# Editing a minibinder against a MIP18 family-like protein

A tyrosine stands out at this binding site, near the start of a loop rich in prolines and acidic residues, with helices on either side. It belongs to the target, a MIP18 family-like domain-containing protein from Rhodobacterales.

Target sequence: MTDSDAPVEGTPLIKPSSTDHPLHEAIVEACRSVYDPEIPVNIYDLGLIYTIDINEENAVHVIMSLTAPGCPVAGEMPGWVADAIEPLPGVKQVDVDLAWEPPWGMEMMSDEARLELGFM

Starting minibinder, 87 residues: SNRALRIRFIYGLFKGLRKDVTKAMREHMRKHGGKKPSSEMAKEIHKVNADFLVDALENVEKLSEKELEKRRDEAREKLKAIFKKYQ

This is the structural model for those sequences.
Amino acid sequence: MTDSDAPVEGTPLIKPSSTDHPLHEAIVEACRSVYDPEIPVNIYDLGLIYTIDINEENAVHVIMSLTAPGCPVAGEMPGWVADAIEPLPGVKQVDVDLAWEPPWGMEMMSDEARLELGFM
Amino acid sequence: SNRALRIRFIYGLFKGLRKDVTKAMREHMRKHGGKKPSSEMAKEIHKVNADFLVDALENVEKLSEKELEKRRDEAREKLKAIFKKYQ
Repeated sequence: MTDSDAPVEGTPLIKPSSTDHPLHEAIVEACRSVYDPEIPVNIYDLGLIYTIDINEENAVHVIMSLTAPGCPVAGEMPGWVADAIEPLPGVKQVDVDLAWEPPWGMEMMSDEARLELGFM
Repeated sequence: SNRALRIRFIYGLFKGLRKDVTKAMREHMRKHGGKKPSSEMAKEIHKVNADFLVDALENVEKLSEKELEKRRDEAREKLKAIFKKYQ
């Protein structure tokens, strides 16, 4: 499932992200407030957040996936993510989009999430 | 720095809340024959966690560790109420 730029297995953000930006860590933590209704793990540690891009003006673009293609919350989850990030101090604008590729799989889950669920 | 240490403390408290949610969600699903929680329930849980994080970060310079722990405990009580509401 990974390409040459993919993170090490067990680490979220499988695509390039603005990891050096001062807001990056707060945005990651905000994503961790959002829970998947299918699997009792926050969506960041589940590996559903593929990219967090933050520009110089503190506009945030998130690309994410869902655990299932026909998920009934498909229309709601990007809104939940945007709602979590928008109130963070310093954030100016948030856009959240769904990714078609790559499809999400269990291998994208962080090591922390696997430990919490008893897989490790 | 003191700010970085305060932020790390906030993230530690938040990690505790996330572990509480994971445990409670497993128990909820077990009680309901493996049925997944509703989108309404998930949204309520998400809001409690997000509200704690945002409020703590907005007040990182103002709140003591003791005051932050109290806010974490209040969020914990809100989470317990949500799981009771949907039991």

The structures and outcomes here are computed predictions, plausible but not verified by measurement.

That tyrosine is the target's Tyr35. The binder lays two helices across the site, reaching from the target helix bearing Glu29 and Ser33 to the loop around Pro40, and its second helix also meets the target's Trp80. Each mutant is made from the running best and compared with it.

## H46N

H46N appears to improve predicted binding greatly. In the binder's second helix, His46 hydrogen-bonds to the target's Ser33 and rests against Val34 and Ala84. Asparagine keeps Val34 but bonds to the backbone of Tyr35, while binder Ser39 and Lys43 gain a hydrogen bond and a salt bridge, respectively, to target Glu76. The smaller side chain may let the helix seat better. The edit is carried forward.

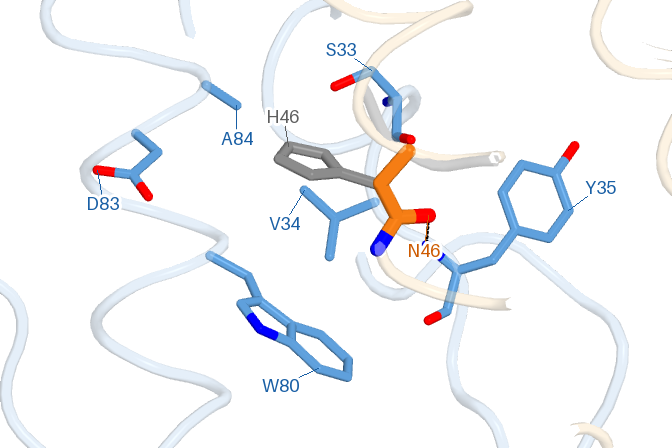
H46N, with the old side chain gray, the new one orange, and target residues including Ser33, Val34 and Tyr35 blue. These views use one predicted model apiece and draw its polar contacts as dashes; a bond that most other predictions lack is treated as absent in the text.

## R26I

Here's the deal with R26I: it is predicted to bind far worse. Arg26, in the binder's first helix, lies against the target's Pro40 and Leu117 and hydrogen-bonds to the backbone of Glu116 and Leu117. Isoleucine has neither the reach nor the side-chain donors for this, which probably explains why the mutant cannot be placed reliably.

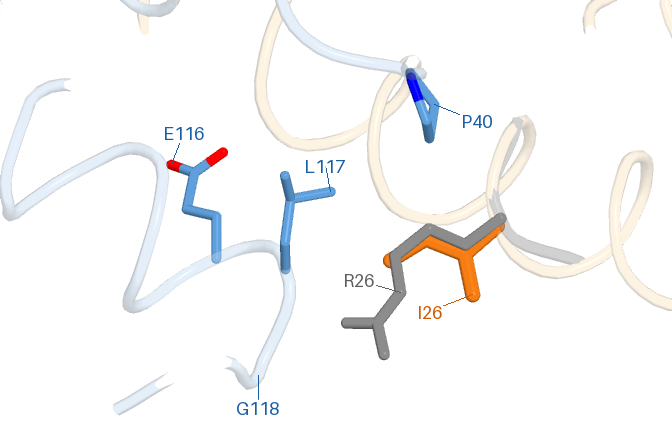
R26I laid onto the earlier design's pose, beside target Pro40, Glu116 and Leu117.

## Y11M/N49F

Relative to the running best, Y11M/N49F is modelled as a much poorer binder. Binder Tyr11 normally covers the target's Glu25 and Glu29 from the first helix, while Asn49, on the second, meets target Ser33. The mutant has no dependable pose, and the pair alone cannot tell us which edit is responsible.

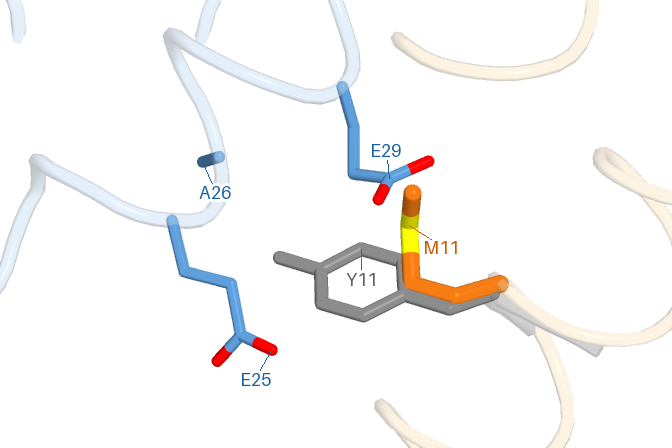
Y11M laid onto the earlier design's pose, near target Glu25, Ala26 and Glu29.

## F14R

F14R appears to impair predicted binding severely. Phe14, on the binder's first helix, spreads its ring over the target's Glu29, Arg32 and Ser33. With arginine, no convincing complex forms. I suspect the loss of broad, flat packing, perhaps compounded by another positive charge near target Arg32.

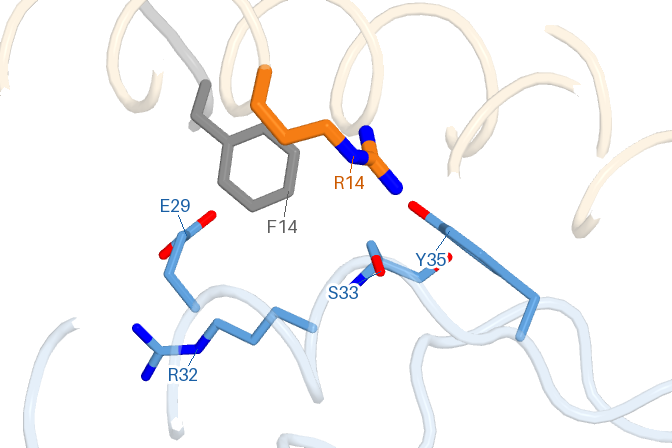
F14R with target Glu29, Arg32, Ser33 and Tyr35.

## M29L/N46W

The story with M29L/N46W is that it is expected to bind far worse. Binder Met29, in the first helix, ordinarily touches target Pro40, and binder Asn46 bonds to the target's Tyr35 backbone. Tryptophan could crowd that spot, or the shorter leucine could lose Pro40, but the mutant's placement is uncertain and the effects cannot be separated.

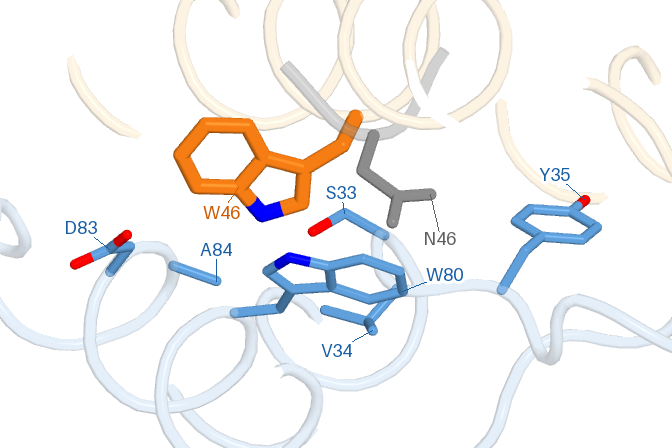
N46W among target residues including Val34, Tyr35 and Trp80.

## Y11A

Against the running best, Y11A makes a much weaker predicted binder. Alanine strips away the binder ring that lies over the target's Glu25 and Glu29, and no trustworthy pose remains. Glutamates offer nonpolar carbon stems beneath their charges, and a methyl group is probably too small to cover them.

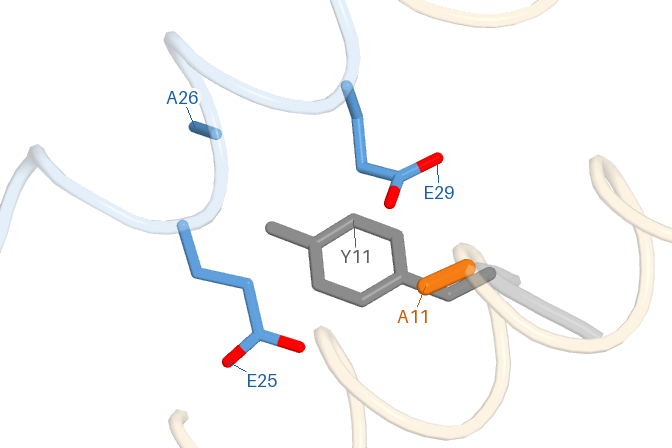
Y11A opposite target Glu25, Ala26 and Glu29.

## G12A/A50K

G12A/A50K appears to damage modelled binding badly, leaving the docking unresolved. Gly12, in the binder's first helix, has no steady target contact, while Ala50, in its second, only grazes the target's Ser33 and Ala84. Lysine may not fit that gap, though the methyl added at position 12 could also disturb the binder's own packing.

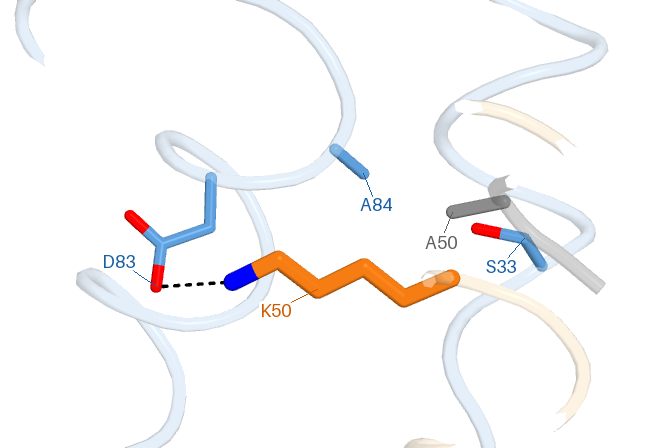
A50K beside target Ser33, Asp83 and Ala84.

## R18Y

As for R18Y, it is predicted to bind far worse. Arg18, in the binder's first helix, forms a salt bridge with target Glu29, lies against Arg32 despite their like charges, and makes a backbone hydrogen bond to Tyr35. Tyrosine keeps the packing and the backbone bond, so the missing salt bridge is the likely cost. New links from binder Tyr11 to the target's Ala26 backbone and from binder Lys19 to target Glu116 do not compensate.

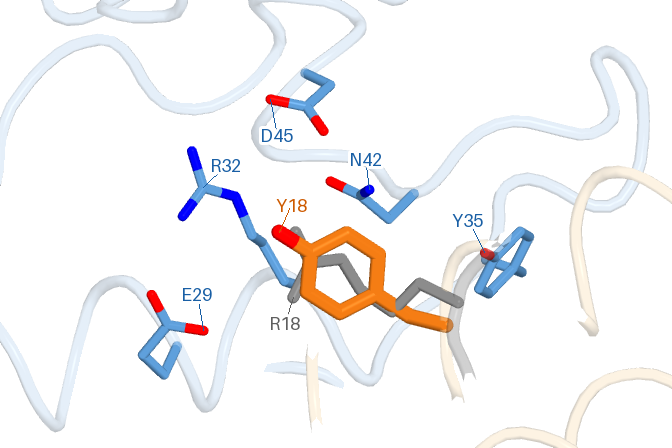
R18Y with target residues including Glu29, Arg32 and Tyr35.

## Y11N

Compared with the running best, Y11N is computed to be a much poorer binder, with no well-defined position on the target. Asparagine is short and polar, and presumably cannot replace the surface that binder Tyr11 presents to the target's Glu25 and Glu29.

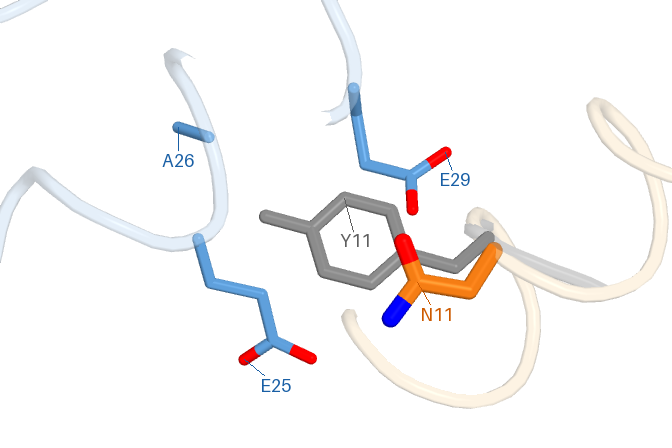
Y11N laid onto the earlier design's pose, by target Glu25, Ala26 and Glu29.

## I7L/K36P

I7L/K36P appears to improve predicted binding. Position 7, in the binder's first helix, has no lasting target contact with either side chain. In the binder's loop, Pro36 gives up lysine's salt bridge to target Glu38 but still nestles against the target's Pro37 and Glu38. Binder Thr22 also gains a hydrogen bond to the target's Pro40 backbone and contact with Glu116. Proline may stiffen the loop and leucine may favor the helix, so neither gets sole credit. Both are carried forward.

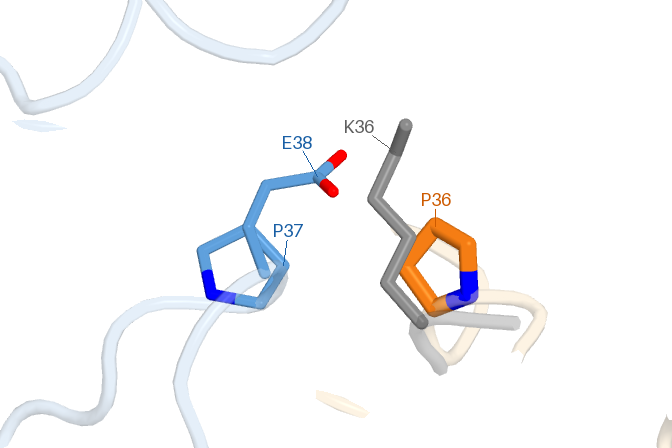
K36P against target Pro37 and Glu38.

## T22L/N46H

Here's the deal with T22L/N46H: it is expected to bind worse. Leu22, in the binder's first helix, still touches target Glu116 but loses threonine's bond to Pro40, and binder Arg26 slips off that proline too. Binder His46 keeps the bond to the target's Tyr35 backbone and adds packing against Val34, Tyr35 and Trp80. The decline agrees with the earlier preference for asparagine, although either edit could contribute.

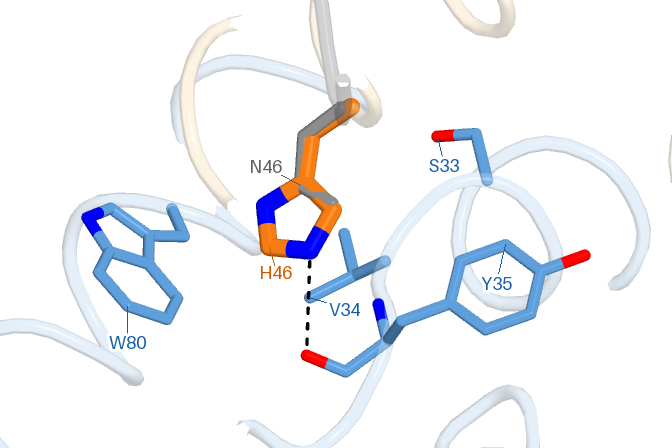
N46H with target Ser33, Val34, Tyr35 and Trp80.

## L57F

Relative to the running best, L57F makes a far poorer predicted binder. Leu57, in the binder's second helix, sits against target Pro89. Phenylalanine is also hydrophobic, yet the mutant finds no reliable pose, suggesting that a larger, rigid ring is hard to accommodate here.

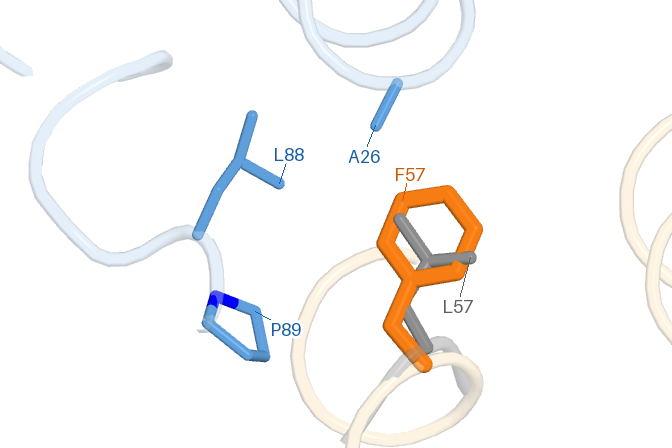
L57F near target Ala26, Leu88 and Pro89.

## R18A

R18A appears to weaken modelled binding sharply, and the complex becomes uncertain. Alanine can supply neither binder Arg18's salt bridge to target Glu29 nor its long contact surface against Arg32. Any relief from separating the two arginines seems outweighed by those losses.

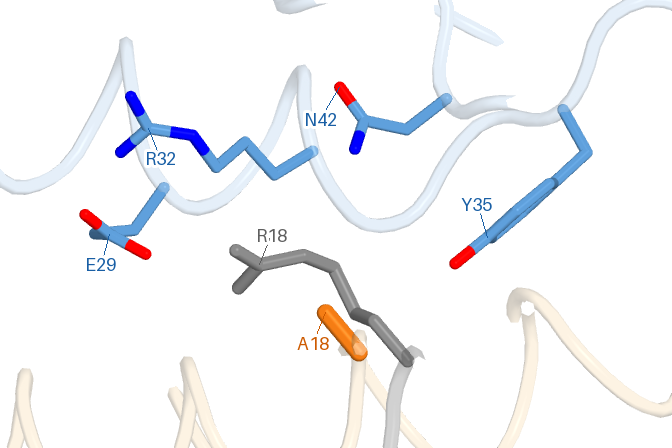
R18A with target Glu29, Arg32, Tyr35 and Asn42.

## S39Y

The story with S39Y is that it is predicted to bind about the same. Early in the binder's second helix, tyrosine trades serine's hydrogen bond to target Glu76 for packing against Val73 and Trp80. The binder also loses its Lys43 salt bridge to Glu76, its Ala42 contact with Trp80 and its Thr22 contact with target Glu116. Gains and losses may cancel, and Ser39 stays.

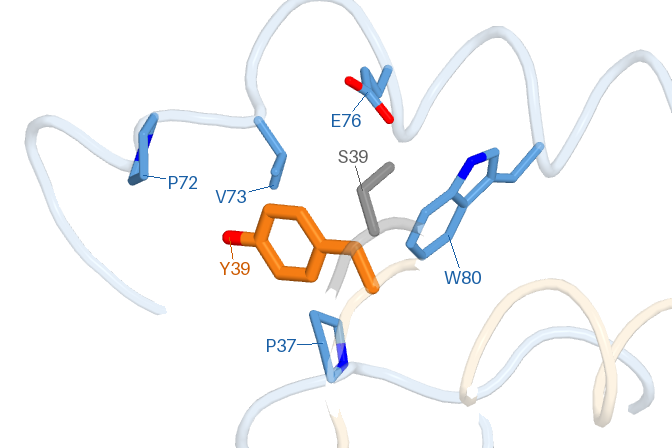
S39Y among target residues including Val73, Glu76 and Trp80.

## R18W

Next to the running best, R18W is modelled as a far weaker binder, without a dependable pose. Tryptophan offers plenty of surface but no charge to pair with target Glu29. Together with tyrosine and alanine, it suggests that binder position 18 needs arginine's combination of reach and positive charge.

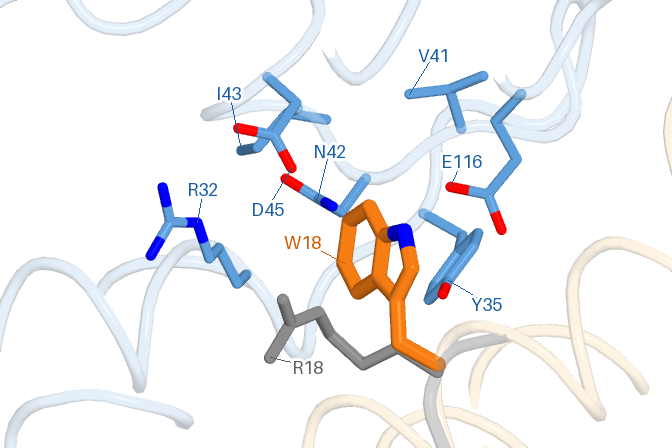
R18W laid onto the earlier design's pose, with target residues including Arg32, Tyr35 and Asn42.

## Y11M

Y11M on its own appears to impair predicted binding heavily. Methionine still reaches the target's Glu25 and Glu29, but farther along the helix, binder Thr22 loses its contacts with target Pro40 and Glu116. The local contacts do not explain so large a drop. Perhaps a rigid ring positions the helix in a way that methionine, alanine and asparagine cannot.

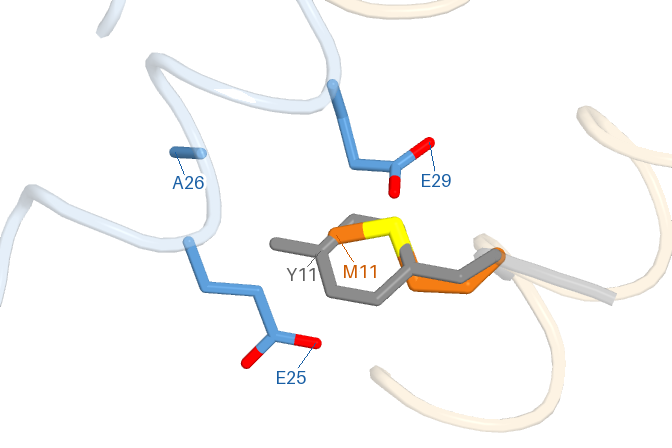
Y11M against target Glu25, Ala26 and Glu29.

## N49F

As for N49F alone, it is computed to bind far worse. Phenylalanine keeps asparagine's contact with target Ser33 and adds one with Tyr35, which also gains a hydrogen bond from binder Thr22. These contacts do not account for the result. Each half of Y11M/N49F is thus unfavorable by itself, at least in this running best.

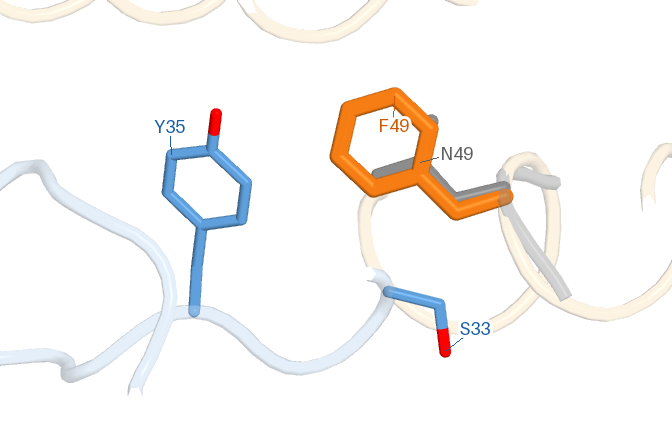
N49F beside target Ser33 and Tyr35.

## P37I

Relative to the running best, P37I makes a better predicted binder. The binder's loop residue Pro37 rests against a target proline that is also numbered 37. Isoleucine preserves that packing and adds a hydrogen bond between the two backbones. Unlike proline, it has a backbone NH to donate, a plausible source of the gain. The edit is kept.

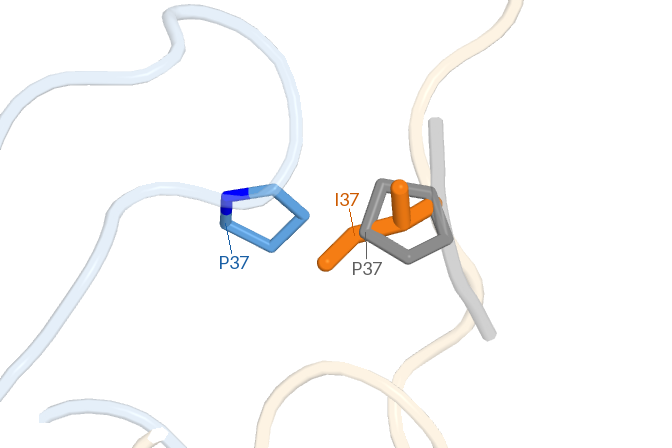
The binder's P37I edit beside target Pro37.

## I7L/K36P/P37I/H46N

The overall best design combines these four edits. It has a confidently modelled interface and is predicted to bind far better than the start.

Final sequence: SNRALRLRFIYGLFKGLRKDVTKAMREHMRKHGGKPISSEMAKEINKVNADFLVDALENVEKLSEKELEKRRDEAREKLKAIFKKYQ

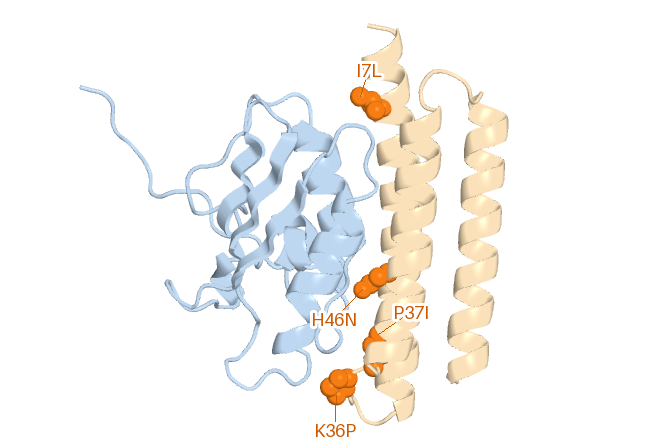
The whole final complex, with the target pale blue, the binder pale orange and side chains that differ from the start as orange spheres.

## What this target wants from a binder

On the binder's first helix, the predictions favor aromatic rings at Tyr11 and Phe14 to cover the target helix around Glu29. They also favor two long, charged side chains: Arg18 to pair with target Glu29, and Arg26 to reach the target backbone at Glu116. Every replacement tried at these four positions is predicted to be very costly. Nearby, binder Thr22, Met25 and Met29 gather around target Pro40, though their individual worth is untested.

In the binder's loop, the predictions favor Pro36, tested only alongside Leu7, and a residue such as isoleucine at 37 that can both pack and bond through its backbone. On the second helix they favor compact amides at Asn46 and Asn49, facing the target's Ser33 to Tyr35, and an aliphatic Leu57 against target Pro89. Binder position 39 accepts either serine or tyrosine.

The predictions argue against removing the first helix's rings or interface arginines, against phenylalanine at binder positions 49 and 57 and, less certainly because those edits come in pairs, against bulky residues at 46 and 50. Along that stretch of the second helix, they favor modest side chains even when larger ones touch more of the target.